Designing a nanobody against a CsgD family regulator

The target is a DNA-binding CsgD family transcriptional regulator from Pseudonocardiaceae.

Target sequence: MTDTYVVLAKRWKRGWELHVEGVGVTQANTLSKAEAVAREYIAFALDLEDENSFEVDVVPQLDAKLAEQVRSARADVRDAERRQREAAAKQREVAKKLGTSGLSGREIAAVLGLTPQRVSQLIGGSARK

Starting nanobody, numbered sequentially rather than by an antibody scheme: QVQLAESGGGLVQPGGSLRLSCSASGGFDDFYNGGWYRQAPGKQRELVASIFEGGDIYTNYADSVKGRFTISRDNVEKRVYLEMNNLKPEDTAVYYCNASVEEKFYWGQGTQVTVSS

A model of the two together, with the target as the first chain:
Amino acid sequence: MTDTYVVLAKRWKRGWELHVEGVGVTQANTLSKAEAVAREYIAFALDLEDENSFEVDVVPQLDAKLAEQVRSARADVRDAERRQREAAAKQREVAKKLGTSGLSGREIAAVLGLTPQRVSQLIGGSARK
Amino acid sequence: QVQLAESGGGLVQPGGSLRLSCSASGGFDDFYNGGWYRQAPGKQRELVASIFEGGDIYTNYADSVKGRFTISRDNVEKRVYLEMNNLKPEDTAVYYCNASVEEKFYWGQGTQVTVSS
């Protein structure tokens, strides 16, 4: 398992305090930089060779209700992305089977309800005779 | 441009005390954090103590030094201190300070602490 460092991001007047248990506290000017700053800080403070050998989970300090809403929204996005990847994999597999059955890229697009451009992206190029 | 310099190391007997100082220079206004780390020969560098002053003051200590070491800072002089009491042979190491300035991290060159009878 990859180690995960939980970083509590606490708002203060000059930015975001980044509290990392067992490592220390640093700060980032904006929340959007918090993960990158925390990752660099953790690797630097612990003298780790590969700052990609661990995960960083930045958790903003919010009231409990808003925090739950944020968590739920992020989970929904992750699930949607996963379903999209699974659907694309299905389309790619079927497009390849249709190609080996002799259909052209334009015919494959018509069968799958896609544009010819999208079919080309799925199978990595135009179908050739 | 930011430079950190450690001082205050030396040879001390078990049970003794030392005060390390880390000074920061380089034309910056804000100095919110600092930390002390140590490295014995053949070992990885490890956290000793860290301090951050944002809205409140936050300190963090390695379990092995709690109750014996105290970290502090002086924002006017741009210094971070480590008071080391009741020193033990296992505290022997090169002690490094670090700090973050404008989201960048800096190490000092280190100061040797040797605890030996």

Every structure here, and every gain, loss or tie, is a computational estimate rather than a measurement.

Does putting isoleucine in place of the binder's Phe52 and arginine in place of its Tyr106 weaken or strengthen binding? It weakens predicted binding, and the starting design remains the incumbent, or best so far. Phe52, in CDR2, lies against the target's Trp12, Glu17, Val25, Thr26 and Gln27, whereas Tyr106 in CDR3 only grazes target Phe44. Losing the broad ring at 52 is the likelier cause, but this candidate has no reliable pose to inspect.

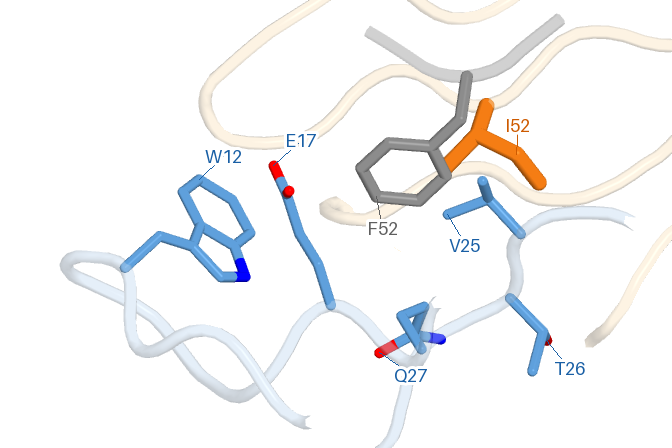
Isoleucine in place of Phe52 near target Trp12, Glu17 and Val25, with the old side chain gray, the new one orange and target residues blue. These views use one predicted model apiece and draw its polar contacts as dashes; the text counts only contacts that most of the models share.

Suppose you might order the candidate with serine in place of Gly55 and arginine in place of Glu103. Does it bind better or worse than the incumbent? Better, by prediction, and both substitutions carry forward. Ser55 in CDR2 keeps a backbone hydrogen bond to target Glu17 and adds a second bond. In CDR3, position 103 trades contacts with the target's Ala28, Asn29 and Lys33 for packing against Val37 and a salt bridge to Glu40. Either substitution could account for the gain.

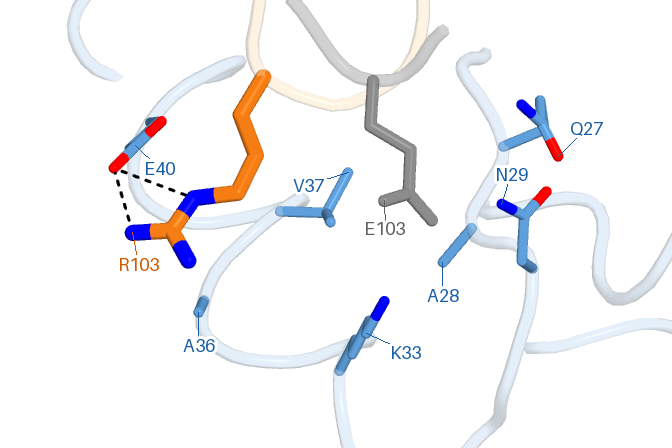
Arginine in place of Glu103, with target Asn29, Lys33, Val37 and Glu40.

With histidine in place of Gly54 and isoleucine in place of Tyr58, does the binder become less sticky? Yes, it is predicted to be far less sticky. In the incumbent's CDR2, Gly54 skims the target's Trp12 and Glu17, while Tyr58 rests on its Glu17, His19 and Val25. The candidate cannot be placed with confidence, so crowding at 54 and lost aromatic packing at 58 are only plausible explanations.

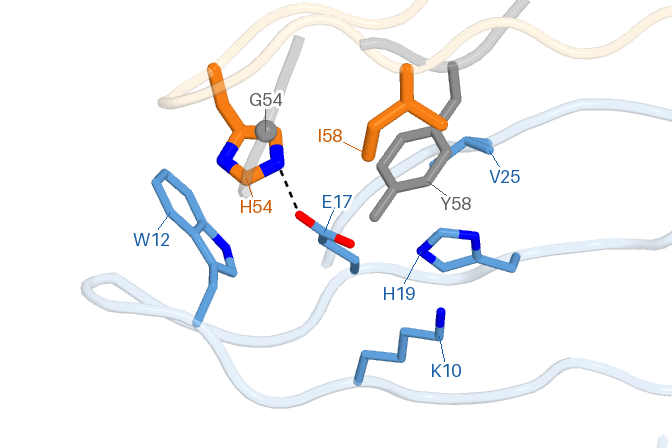
Histidine in place of Gly54 and isoleucine in place of Tyr58, near target Trp12, Glu17 and His19.

Is the version with tryptophan in place of Tyr32 and leucine in place of Phe105 a better binder than the incumbent? No, it is modelled as a poorer one. Tyr32 in CDR1 hydrogen-bonds to target Arg14 and leans against it, but tryptophan finds no lasting contact. Phe105 in CDR3 covers the target's Glu40, Tyr41 and Phe44, of which leucine reaches only the last two. Both losses may matter.

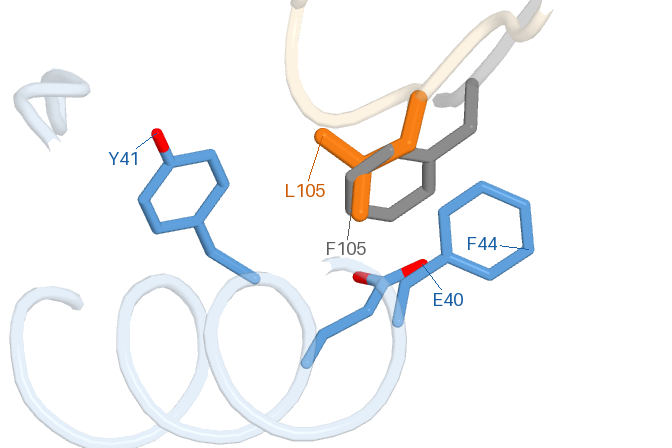
Leucine in place of Phe105, beside target Glu40, Tyr41 and Phe44.

Does serine in place of Phe105 weaken or strengthen binding? It weakens computed binding. Where the ring spans the target's helical residues Glu40, Tyr41 and Phe44, serine merely brushes Phe44. This lone substitution suggests that a small polar group cannot replace a large nonpolar surface against the target's aromatic rings.

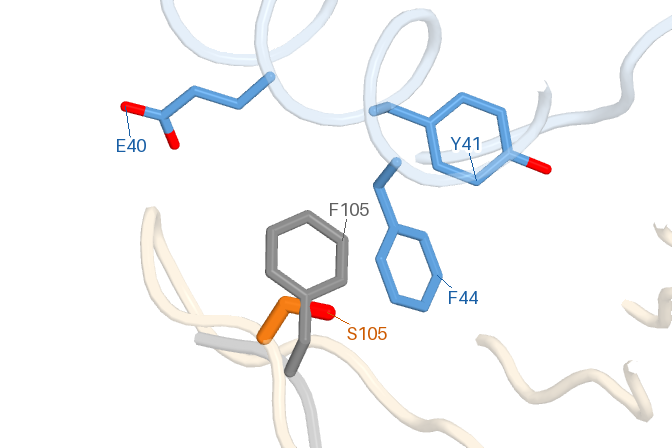
Serine in place of Phe105, beside target Glu40, Tyr41 and Phe44.

Would a candidate with aspartate in place of Ser50 bind better or worse than the incumbent? Neither; predicted binding is about the same, and serine stays. This CDR2 serine lightly touches the target's Val23 and Gly24, whereas aspartate hydrogen-bonds to target Tyr41. Binder Asn33 also gains contact with target Thr26, but binder Tyr32 lets go of target Arg14, so the changes may cancel.

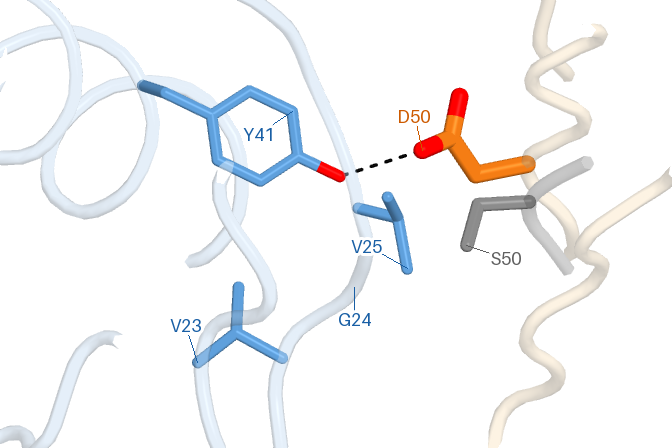
Aspartate in place of Ser50, with target Val23, Gly24 and Tyr41.

With valine in place of Phe52 and isoleucine in place of Arg103, does the binder lose stickiness? Yes, it is expected to lose a great deal. No trustworthy pose emerges. Valine is probably too small to cover the target strand from Val25 to Gln27, and isoleucine cannot form arginine's salt bridge with target Glu40, but their separate costs are unknown.

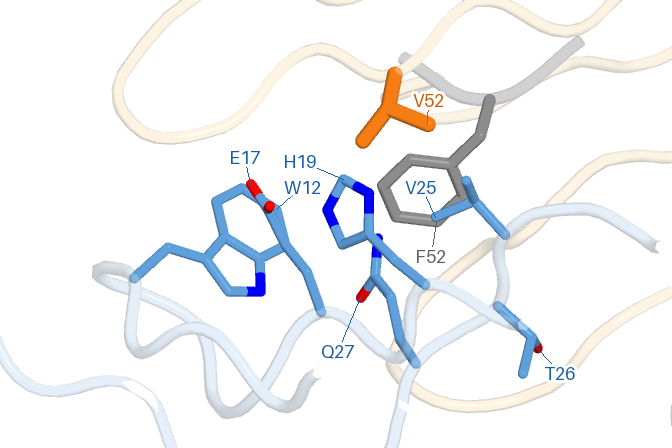
Valine in place of Phe52, near target Trp12, Val25, Thr26 and Gln27.

Do leucine in place of Gly54 and methionine in place of Tyr58 make a better binder? No, a much poorer one is predicted, again without a dependable pose. The loop may need glycine's small size or flexibility, and methionine may be a poor substitute for a flat ring against target His19 and Val25. Because these binder positions again change together, neither explanation is established.

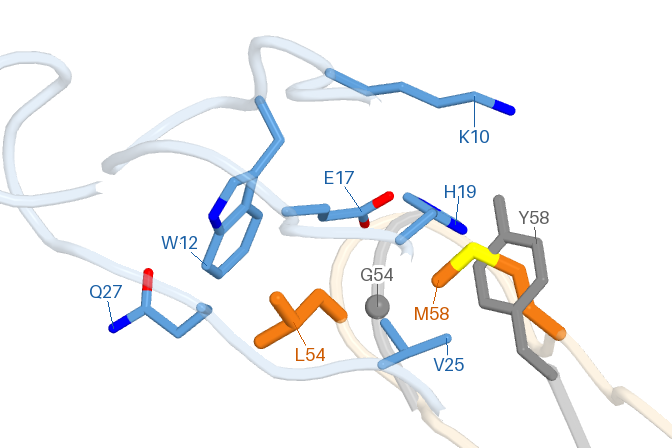
Leucine in place of Gly54 and methionine in place of Tyr58, near target Glu17, His19 and Val25.

Does isoleucine in place of Phe28 weaken or strengthen binding? It strengthens modelled binding, and this candidate becomes the incumbent. Neither side chain at this CDR1 position keeps in contact with the target. Elsewhere, binder Ser50 gains a hydrogen bond to the backbone of target Val23. An indirect effect through loop shape is possible, but local contacts do not explain the gain.

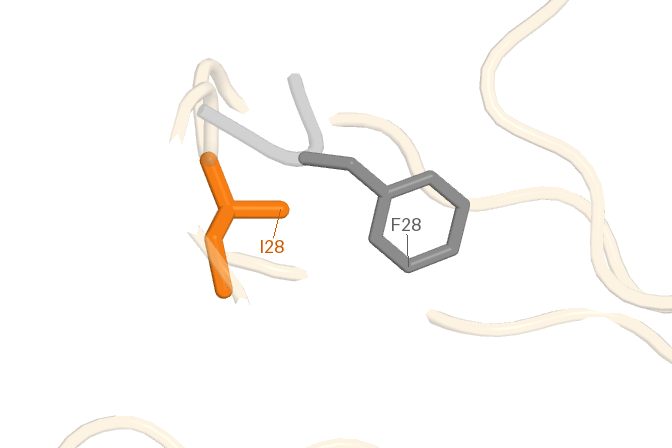
Isoleucine in place of Phe28, with the old binder laid onto the new pose and no target residue near enough to draw.

You are considering an order for glutamate in place of Asn33 with tyrosine in place of Phe105. Is binding better or worse? Far worse, by prediction. Asn33 in CDR1 hydrogen-bonds to the target's Val25 backbone and Tyr41, and glutamate exchanges these partners for Thr26. Tyr105 keeps the target's two aromatic rings but misses Glu40, and framework contacts with target Phe44 and Asp47 disappear. Burying a charge at 33 could be costly, though the pairing leaves that uncertain.

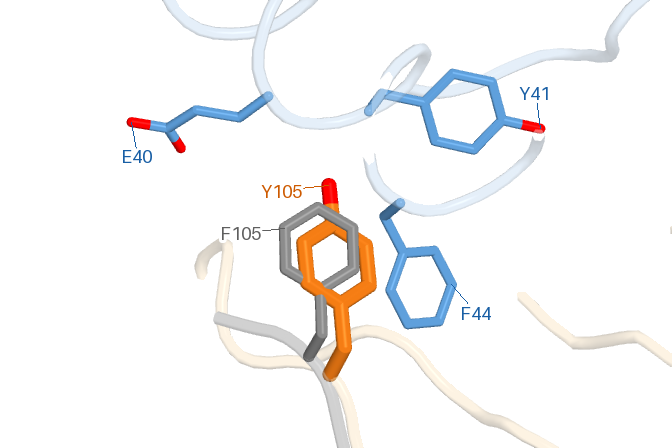
Tyrosine in place of Phe105, beside target Glu40, Tyr41 and Phe44.

With glutamine in place of Tyr32, does the binder become less sticky? Yes, it is computed to be less sticky. In this incumbent, tyrosine hydrogen-bonds to target Arg14 and lies against both Arg14 and Gln27, while glutamine scarcely reaches Gln27. That loss, along with several others elsewhere, apparently outweighs a new contact between binder Asn60 and target Gly22.

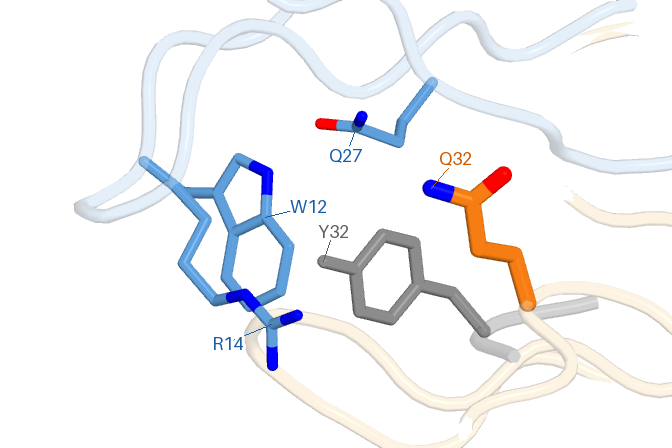
Glutamine in place of Tyr32, with target Trp12, Arg14 and Gln27.

Is the candidate with aspartate in place of Asn33 and valine in place of Phe105 a better binder than the incumbent? No, it is predicted to be far poorer. Aspartate lacks asparagine's hydrogen-bond donor and loses the bonds to target Val25 and Tyr41. Valine retains only Tyr41 of the ring's target partners. New hydrogen bonds from binder Tyr37 and Ser100 seem insufficient to compensate.

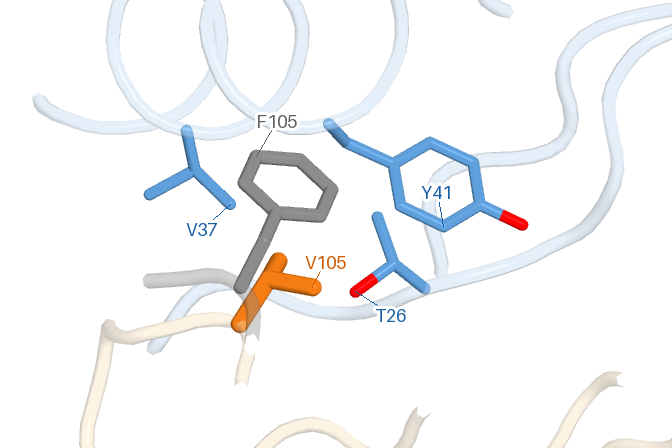
Valine in place of Phe105 near target Thr26, Val37 and Tyr41, with the old binder laid onto the new pose.

Do alanine in place of Ser55 and phenylalanine in place of Tyr58 weaken or strengthen binding? They weaken predicted binding. Each removes a hydroxyl. Ala55 keeps only the backbone bond to target Glu17, while Phe58 still rests on the target's His19 and Val25 but cannot hydrogen-bond to Lys10 and Glu17. This charged patch appears to reward at least one of the hydroxyls.

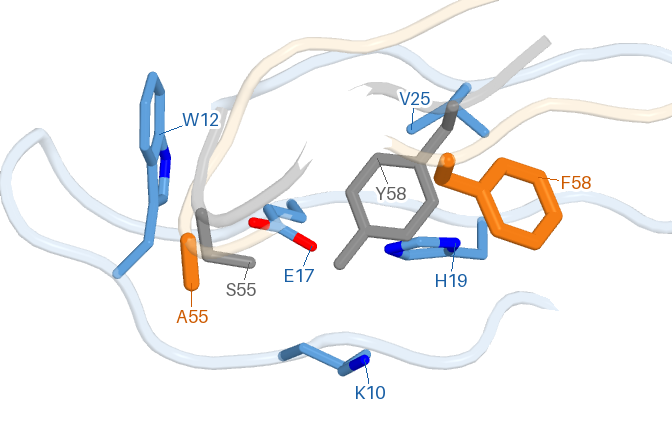
Alanine in place of Ser55 and phenylalanine in place of Tyr58, near target Lys10, Glu17 and His19.

If you order aspartate in place of Asn33 with glycine in place of Ser55, should you expect better or worse binding? Much worse, according to the prediction. Asp33 again forfeits the bonds to target Val25 and Tyr41, and Gly55 loses both bonds to target Glu17. Every candidate with an acid at 33 has fallen sharply, this one with Phe105 intact, which implicates the charge without isolating it.

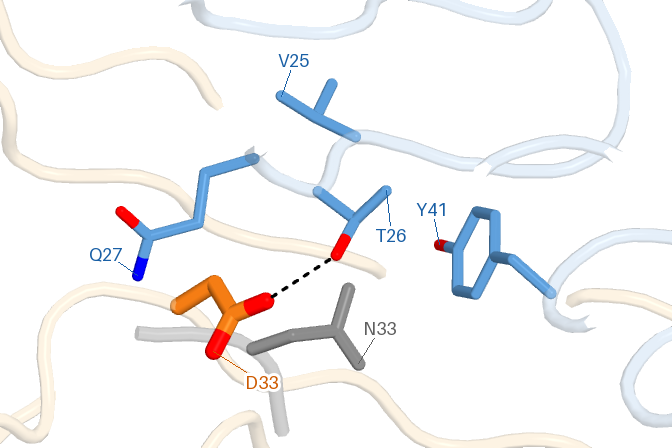
Aspartate in place of Asn33, with target Val25, Thr26, Gln27 and Tyr41.

Does arginine in place of Val101 leave the binder less sticky? Yes, modelled binding drops. This CDR3 valine has no persistent target contact, and arginine only grazes target Gln27. Meanwhile, binder Ser50 loses its bond to the backbone of target Val23. The long, charged side chain may disturb the fit while offering little in return.

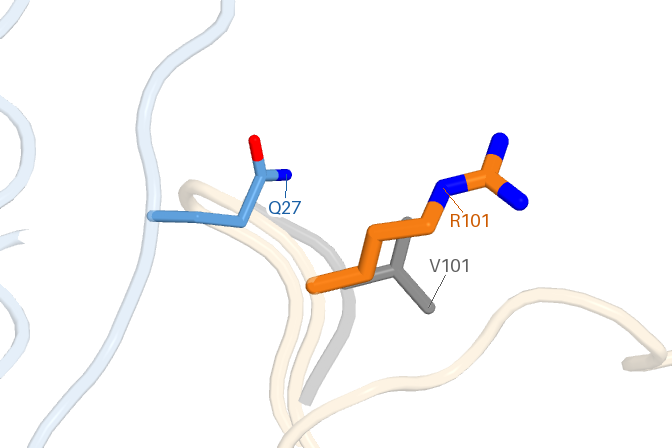
Arginine in place of Val101, near target Gln27.

Is the version with glutamine in place of Tyr32 and isoleucine in place of Ser100 a better binder than the incumbent? Yes, it is the better predicted binder, and both substitutions are kept. Ser100 in CDR3 hardly meets target Thr26, whereas isoleucine settles against target Tyr41. Gln32 gives up target Arg14 but hydrogen-bonds to Gln27, and binder Glu102 loses target Ala28 and Asn29. Since glutamine alone sets back the same incumbent, Ile100 makes the difference, probably through nonpolar packing.

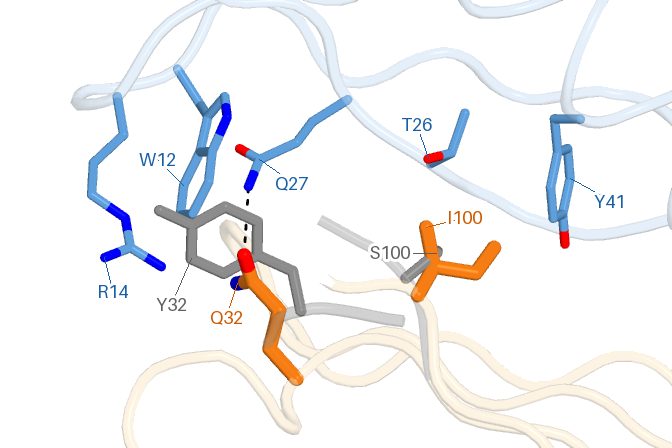
Glutamine in place of Tyr32 and isoleucine in place of Ser100, with target Arg14, Thr26, Gln27 and Tyr41.

Do asparagine in place of Gln32 and isoleucine in place of Ser50 weaken or strengthen binding? They greatly weaken computed binding. The shorter Asn32 loses the hydrogen bond to target Gln27. Ile50 touches target Gly24 but cannot reproduce serine's bond to the Val23 backbone. Framework hydrogen bonds to target Phe44 and Asp47 also vanish, and together these losses seem to outweigh a regained salt bridge between binder Asp30 and target Arg14.

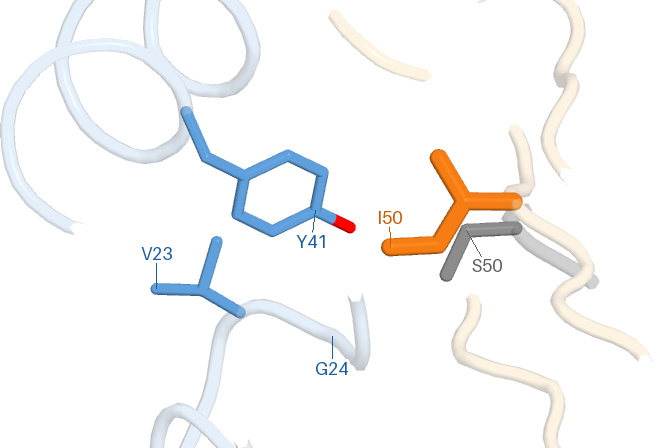
Isoleucine in place of Ser50, with target Val23, Gly24 and Tyr41.

The best design overall therefore carries Ile28, Gln32, Ser55, Ile100 and Arg103. It is predicted to bind far better than the starting nanobody, with moderate confidence in its modelled interface.

Final sequence: QVQLAESGGGLVQPGGSLRLSCSASGGIDDFQNGGWYRQAPGKQRELVASIFEGSDIYTNYADSVKGRFTISRDNVEKRVYLEMNNLKPEDTAVYYCNAIVERKFYWGQGTQVTVSS

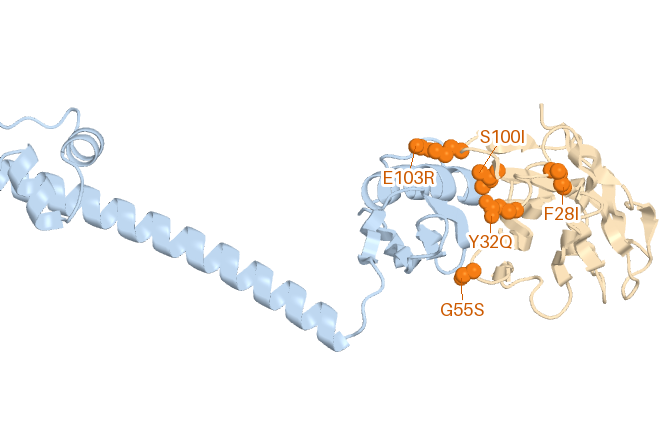
The final complex, with the target pale blue, the binder pale orange and side chains that differ from the start as orange spheres.

Along the target's strands, the predictions favor aromatic rings supported by hydrogen bonds: binder Phe52 across Val25 to Gln27, Tyr58 against His19 and Val25, and hydroxyls at 55 and 58 facing the Lys10 and Glu17 patch. They also favor a neutral asparagine at binder position 33 and a small polar residue at 50.

Against the target's helix, they favor Phe105 over Tyr41 and Phe44, nonpolar Ile100 on Tyr41, and positive Arg103 opposite Glu40, although arginine's gain is seen only together with Ser55. The binder's framework Tyr37, Gln44, Arg45 and Trp107 extend the interface around target Phe44 and Asp47. Binder Ile28 appears to help indirectly, and Gln32 is favored only alongside Ile100.

The predictions argue against shrinking binder Phe105 or putting arginine at 101. On the less certain evidence of paired substitutions, they also discourage acids at 33, bulk at 54, isoleucine at 50, and aliphatic replacements for the rings at 52 and 58.